# Design review: a nanobody against a pyridoxamine 5'-phosphate oxidase N-terminal domain protein

The starting design was a 120-residue nanobody directed at a pyridoxamine 5'-phosphate oxidase N-terminal domain-containing protein from the Terrabacteria group.

Target sequence: MSEPGSFGLLEGHRYMRLTTFRRSGEAVPTTVWFALVEGRAYVFTSANSGKAKRIRNNPHVTLKPSNFRGRPRARSSVEAEARLMDKNEEEMPNRAIDQKYGWQYRLFNYVLGLPKNPPEHVFLELRPTGDPG

Starting nanobody: QVQLVETGGGLVQAGGSLRLSCAASGNLSGVIVIGWFRQAPGKQRELVAAITRAGRTFYADSVKGRFTISRDNTKGSVYLQMNSLKPEDTAVYYCAAGEKHDNYPAKFYWGRGTQVTVSS

Modelled complex:
């Protein structure tokens, strides 16, 4: 009998390496901002990003704290299940990311909105593998 | 990996002008925005103006019409022309560069700052 995992490994870190998987099984690591709320992690990303597409196909991911460039800050990783959040669920994760990153998040969002057709964004909710939904 | 050096600060009378320069060096390939922030004693650092790689600009309401941000494409320098200066513009002015890696995250690099003092 296994216990639910936890995101304790991620506490105190500004960046994490989020690894998603192609249909072939190939691991694709990317570096992301994240916020921890009540045992779950929330990630702000583009709806059309490769990681979002891979998660739609395979929600299993692994997480590891990292620096900005994706270099690991821990030897172990945490296994998690990811989903793309609906538009009506975005208020809480938006506040959490804003609280953690502040004006940097706000300026970055402003810059992302400057193109004529700005990319659509999405929040990911990540739960440790074995965590009841 | 990105270094920023501000110049052009100083003491000026109210109503006067100053031009700040930000020289950026290092690997700039991931930099998507450069901006000016300021911090007065006892206050939080605030965004003043920013310019994107594509040349789009942003200004805080308190400086619109008085300050102009621009970029020299040949030198890679970013300038802040500050006109009609007021005592409340007194602050340390910092240049900052926002670097994007992947879709997210972004990281900001900071210069050491340059003092602007506006006397009444």
């Amino acid at each position: 009998m296994s216990e639910p995992g936890s995101f304790g490994l991620l506490e105190g870190h500004r960046y994490m390496r989020l690894t998603t998987f192609r249909r072939s099984g190939e691991a694709v690591p990317t570096t992301v901002w994240f916020a921890l709320v009540e045992g779950r992690a929330y990630v702000f990303t583009s709806a059309n990003s490769g990681k979002a597409k891979r998660i739609r196909n395979n929600p299993h991911v692994t997480l590891k704290p990292s620096n900005f460039r994706g270099r690991p800050r821990a030897r172990s990783s945490v296994e998690a299940e990811a989903r793309l959040m609906d538009k009506n669920e975005e208020e809480m994760p938006n506040r959490a990311i804003d609280q953690k990153y502040g004006w940097q998040y706000r300026l970055f969002n402003y810059v992302l909105g400057l193109p004529k057709n700005p990319p659509e964004h999405v929040f990911l909710e990540l739960r440790p593998t074995g965590d009841p939904g | 990996q990105v270094q920023l050096v501000e110049t052009g600060g100083g003491l000026v009378q109210a109503g006067g002008s100053l031009r700040l320069s930000c020289a950026a060096s290092g690997n700039l390939s991931g930099v998507i925005v450069i901006g000016w922030f300021r911090q007065a004693p006892g206050k939080q650092r605030e965004l003043v103006a920013a310019i994107t790689r594509a040349g789009r600009t942003f200004y805080a309401d308190s400086v619109k019409g008085r300050f102009t941000i621009s970029r020299d494409n040949t030198k890679g320098s970013v300038y802040l022309q500050m006109n009609s200066l007021k005592p409340e513009d007194t602050a340390v002015y910092y240049c900052a560069a926002g670097e994007k890696h992947d879709n997210y995250p972004a990281k900001f690099y900071w210069g050491r700052g340059t003092q602007v003092t506006v006397s009444s």

All structures and binding changes here came from computation, not experiment. Numbering is sequential along each chain rather than by an antibody scheme, and mutations always refer to the binder.

In the starting model, CDR3 lay across target strand residues Y15 and T30–V32 and loop residues W33, F68 and R69. CDR1, CDR2 and the framework met the helical stretch from target W103 to L114. Each candidate was built on and compared with the reference, the best design up to that point.

## R56F and Y109L

Binder R56, in CDR2, hydrogen-bonded to the backbone of target L114, while Y109, in CDR3, grazed target R69. The double mutant was predicted to perform worse than the reference and had no reliable pose. Phenylalanine's side chain cannot donate that hydrogen bond, though either mutation could have been responsible.

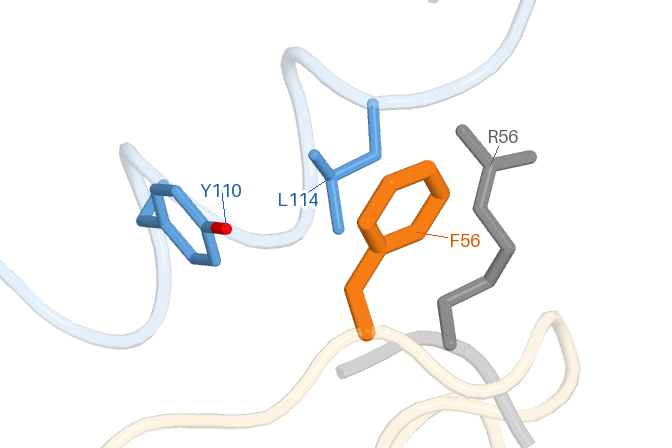
R56F beside target Y110 and L114, with the old side chain gray, the new one orange and target residues blue. Only one of the repeated predictions is pictured each time, with dashes for its possible hydrogen bonds; the text follows the consensus of the predictions, so the two can differ.

## D102G

In CDR3, D102 rested on target T30 and hydrogen-bonded to the backbone of target T31. The glycine variant showed poorer predicted binding and could not be placed confidently. Removing the side chain may have both cost an anchor and loosened the loop.

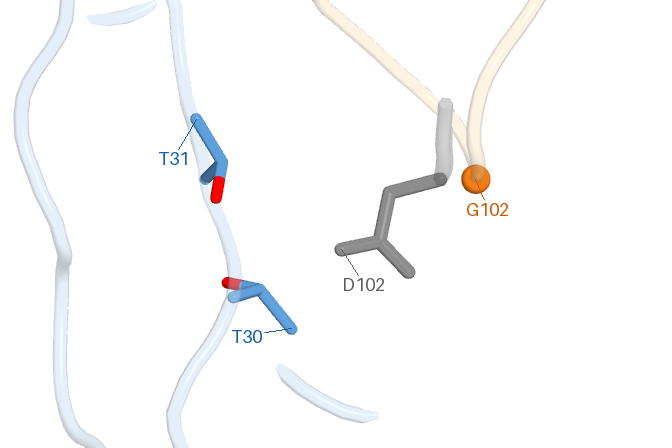
D102G with target T30 and T31.

## D102G and Y104R

This candidate repeated D102G and replaced Y104, whose ring sat against target F44, T45, F108 and L112. The computed outcome was a loss, again with an uncertain pose. Arginine seemed ill suited to that largely hydrophobic site, but D102G alone could have explained the result.

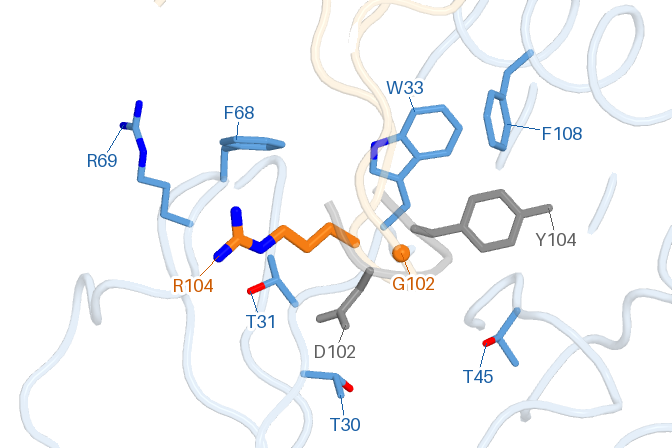
Y104R and D102G among target T30, T31, T45 and F108.

## D102S and P105L

D102 became serine, and P105, nestled among target Y15, T31, V32, W33 and F68, became leucine. Predicted binding stayed about level, so the reference stood. S102 made no lasting contact, and L105 kept the proline's partners except V32. Either the aspartate's contacts were dispensable or other changes offset their loss.

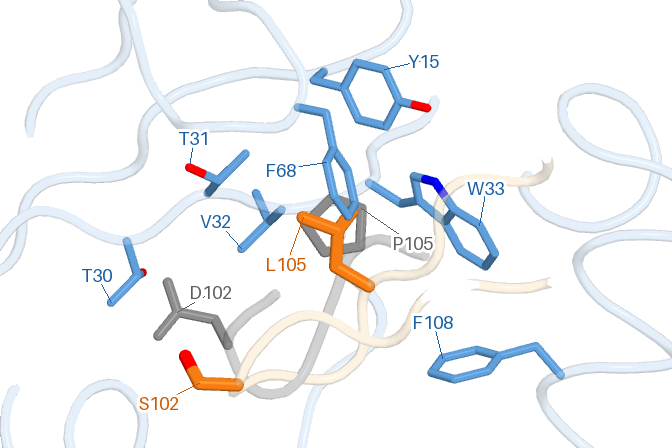
P105L and D102S near target Y15, T30, T31, W33 and F68.

## P105T and K107E

Here P105 became threonine, and K107, which leaned on target F68, became glutamate. The variant was expected to bind more strongly and became the reference. T105 retained most of the proline's packing and hydrogen-bonded to the backbone at target T31 and W33. E107 stayed on F68 and added a hydrogen bond to target Y15. Unlike proline, threonine can donate hydrogen bonds, which plausibly suited the exposed backbone, but this candidate did not separate the mutations.

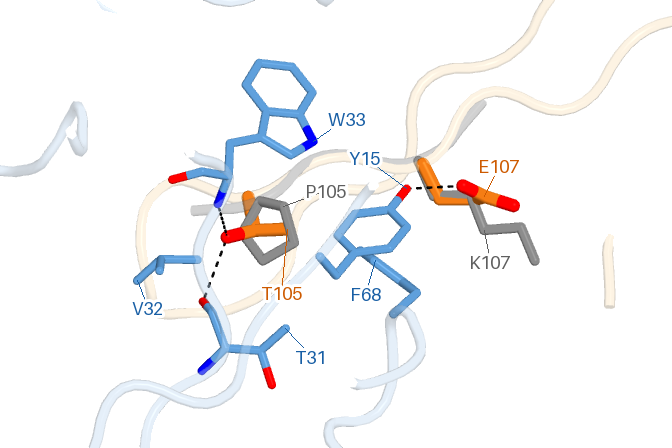
P105T and K107E with target Y15, T31, V32, W33 and F68.

## H101V and N103W

In CDR3, H101 touched target F68 and N103 touched target T30. The modelled binding outlook was positive, and both mutations were carried forward. V101 packed against target T31 and F68, while W103 reached target T45, S46, S49 and P119. Binder D102 gained a salt bridge to target K51, and Y104 a hydrogen bond to the backbone of target P119. Broader coverage and better-seated neighbors probably helped, with credit belonging to the pair.

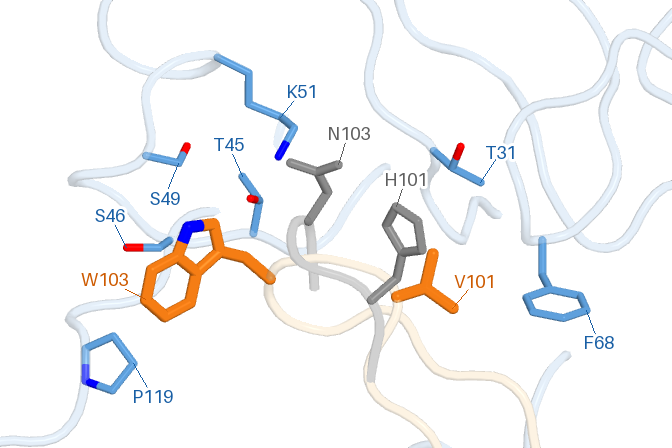
N103W and H101V with target T31, T45, S46, S49, F68 and P119.

## K100F

Binder K100 lay against target F108. The phenylalanine form was predicted to perform far worse than the reference. F100 still met F108, and some CDR3 contacts appeared, but binder I32 lost target F108, L47 lost target W103, and A50 lost target L107. The rigid ring may have pushed the nanobody's body out of its fit against the helix.

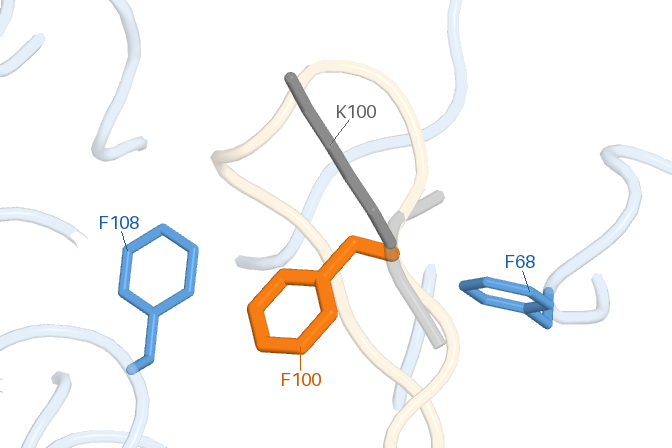
K100F near target F68 and F108.

## T105P and A106L

T105 packed against target Y15, V32 and W33 and hydrogen-bonded to the W33 backbone. A106 sat against target W33 and F108, its backbone bonding to Y15 and W33. The variant showed much poorer predicted binding, with no dependable pose. Since the starting design had accommodated proline, crowding by leucine was the likelier cause, although it was not tested alone.

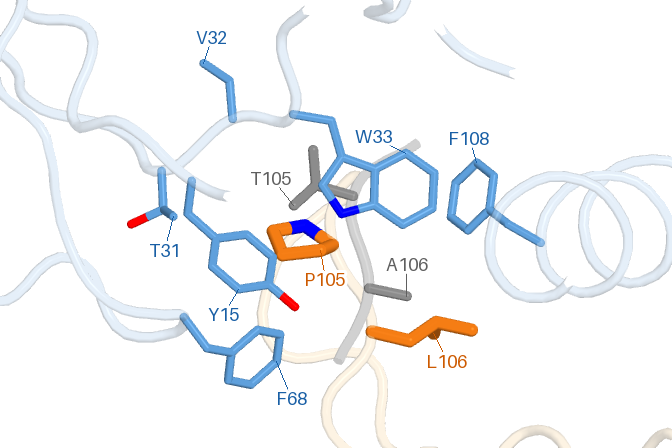
T105P and A106L among target Y15, V32, W33 and F108.

## W103F

Binder W103 covered target T45, S46, S49 and P119. The computed result was a wash, and tryptophan stayed. Phenylalanine lost P119 but held the rest, suggesting that a smaller aromatic ring was sufficient.

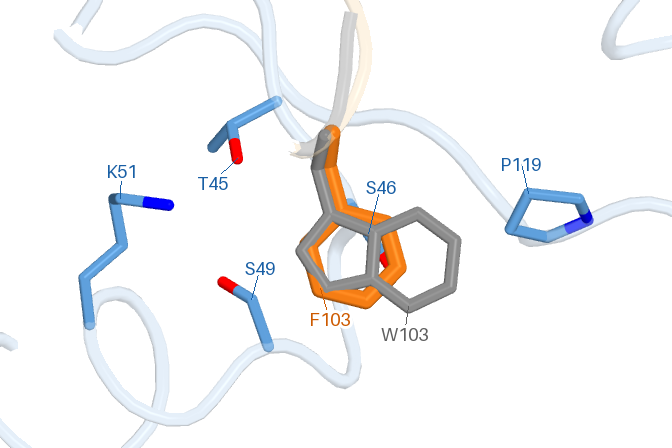
W103F with target T45, S46, S49 and P119.

## E107K

Binder E107 hydrogen-bonded to target Y15 and packed against target F68. With lysine restored, predicted binding rose, making this the reference. K107 kept only the F68 contact, so the contacts did not explain the gain. The result did suggest that P105T had driven the earlier improvement from P105T and K107E.

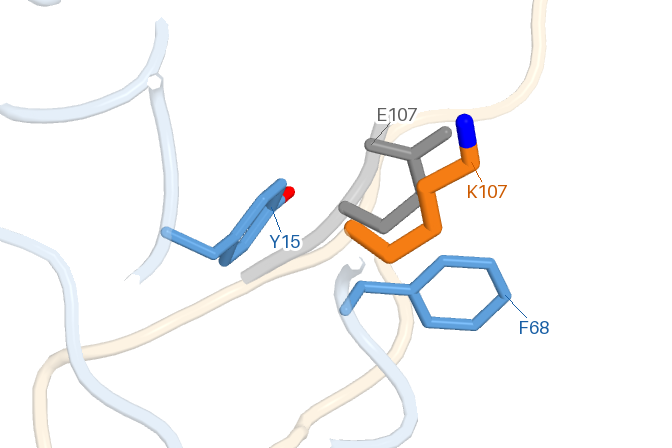
E107K beside target Y15 and F68.

## Y104S and K107W

Y104 now contacted target F44, T45, S46, L112 and H121 and bonded to the P119 backbone, while K107 rested on target F68. The candidate was expected to bind more weakly than the reference. S104 formed hydrogen bonds with target W33, F44, T45 and K51, and W107 touched target Y15 and F68. However, binder T105 and A106 both lost contacts with Y15. The new polar contacts apparently could not repay the missing ring and shifted loop, though tryptophan may have contributed.

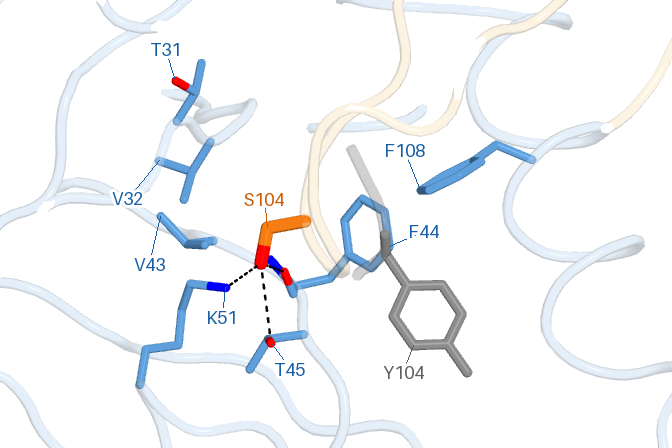
Y104S near target V32, F44, T45 and K51.

## F108L and Y109F

At the end of CDR3, F108 packed against target Q104 and L107, and Y109 brushed target F68 and R69. The modelled outlook for this pair was negative. L108 met target W103 and Q104, and F109 settled on target F68. Binder positions 33, 37 and 108 all lost target L107, suggesting that weakened packing around this leucine mattered, though neither mutation was isolated.

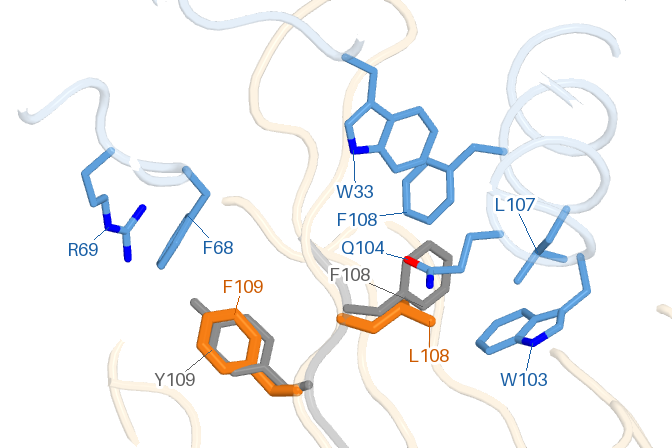
F108L and Y109F with target F68, R69, W103, Q104 and L107.

## F58I

In CDR2, F58 lay against target Y110. The isoleucine form was predicted to perform on a par with the reference and was not adopted. It kept the contact, so a hydrophobic side chain seemed enough without aromatic stacking.

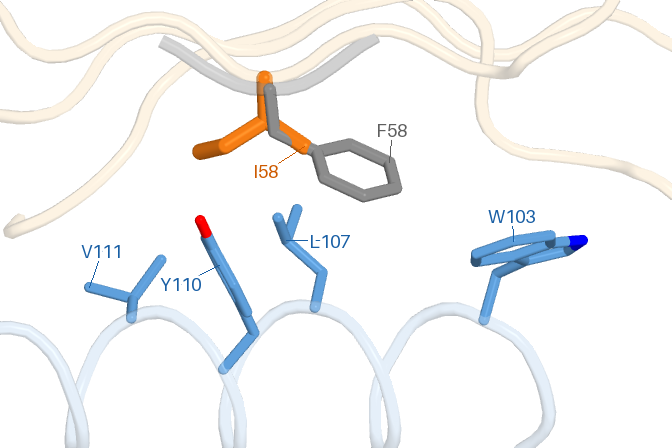
F58I near target L107, Y110 and V111.

## A106G and Y109F

A106 packed against target W33 and F108 and bonded through its backbone to target Y15 and W33, whereas Y109 was peripheral. The variant showed far poorer predicted binding. G106 scarcely reached its former partners, F109 only skimmed target F68, and binder I32, K100 and V101 also lost contacts. Losing the methyl group and gaining flexibility probably unseated the loop, but Y109F could not be excluded.

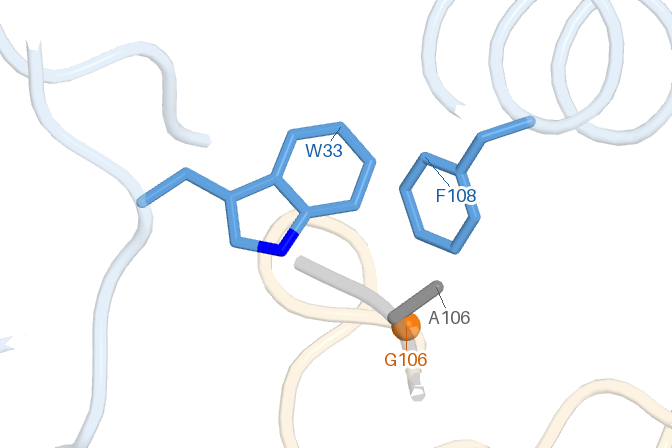
A106G beside target W33 and F108.

## Y104D and T105D

Y104 filled the site around target F44 and L112, and T105 sat against target Y15, V32 and W33. The computed outcome was a large loss, with no credible pose. Adjacent carboxylates would likely be costly to bury against these mostly nonpolar surfaces.

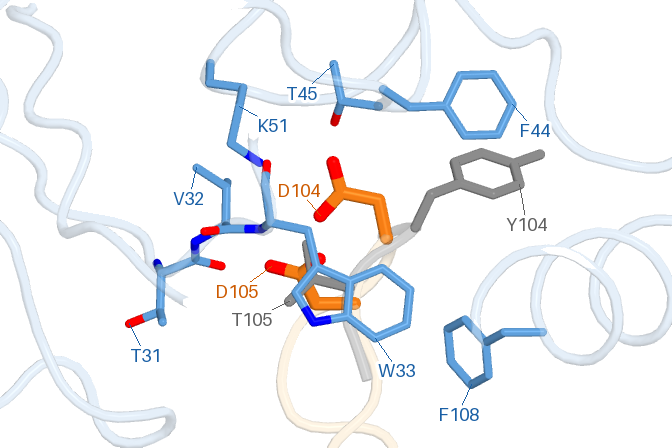
Y104D and T105D, overlaid on the earlier design's pose, near target V32, W33, F44, T45 and F108.

## The resulting design

The best design was the E107K candidate, which differed from the start by H101V, N103W and P105T. Its predicted binding was far better than the starting design's, with moderate confidence in the modelled interface.

Final nanobody: QVQLVETGGGLVQAGGSLRLSCAASGNLSGVIVIGWFRQAPGKQRELVAAITRAGRTFYADSVKGRFTISRDNTKGSVYLQMNSLKPEDTAVYYCAAGEKVDWYTAKFYWGRGTQVTVSS

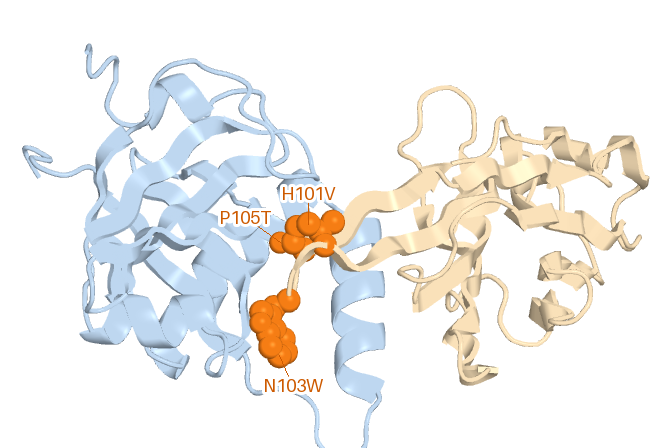
The final complex, with the target pale blue, the binder pale orange and the side chains changed from the start as orange spheres.

## What the predictions favor

The predictions favored a closely fitted CDR3. At binder 103, either tryptophan or phenylalanine suited the surface around target S46 and S49. Tyrosine at 104 filled the site by target F44 and L112, threonine at 105 combined packing with backbone hydrogen bonding, and alanine at 106 fitted against target W33 and F108. Around this core, the best model had V101 on target T31 and F68, with salt bridges from binder E99 to target R69 and binder D102 to target K51. Lysine was preferred over phenylalanine at 100 and over glutamate at 107.

The target's helical face favored hydrophobic cover from binder I32, V33, F37, L47, A50 and F108, especially around target L107 and V111. Binder 58 accepted phenylalanine or isoleucine.

The clearest single changes to avoid were K100F and D102G. Evidence from paired mutations also argued against resizing 106, removing the ring at 104 or 108, and placing acids at 104 and 105. Extra hydrogen bonds did not by themselves bring better predicted binding.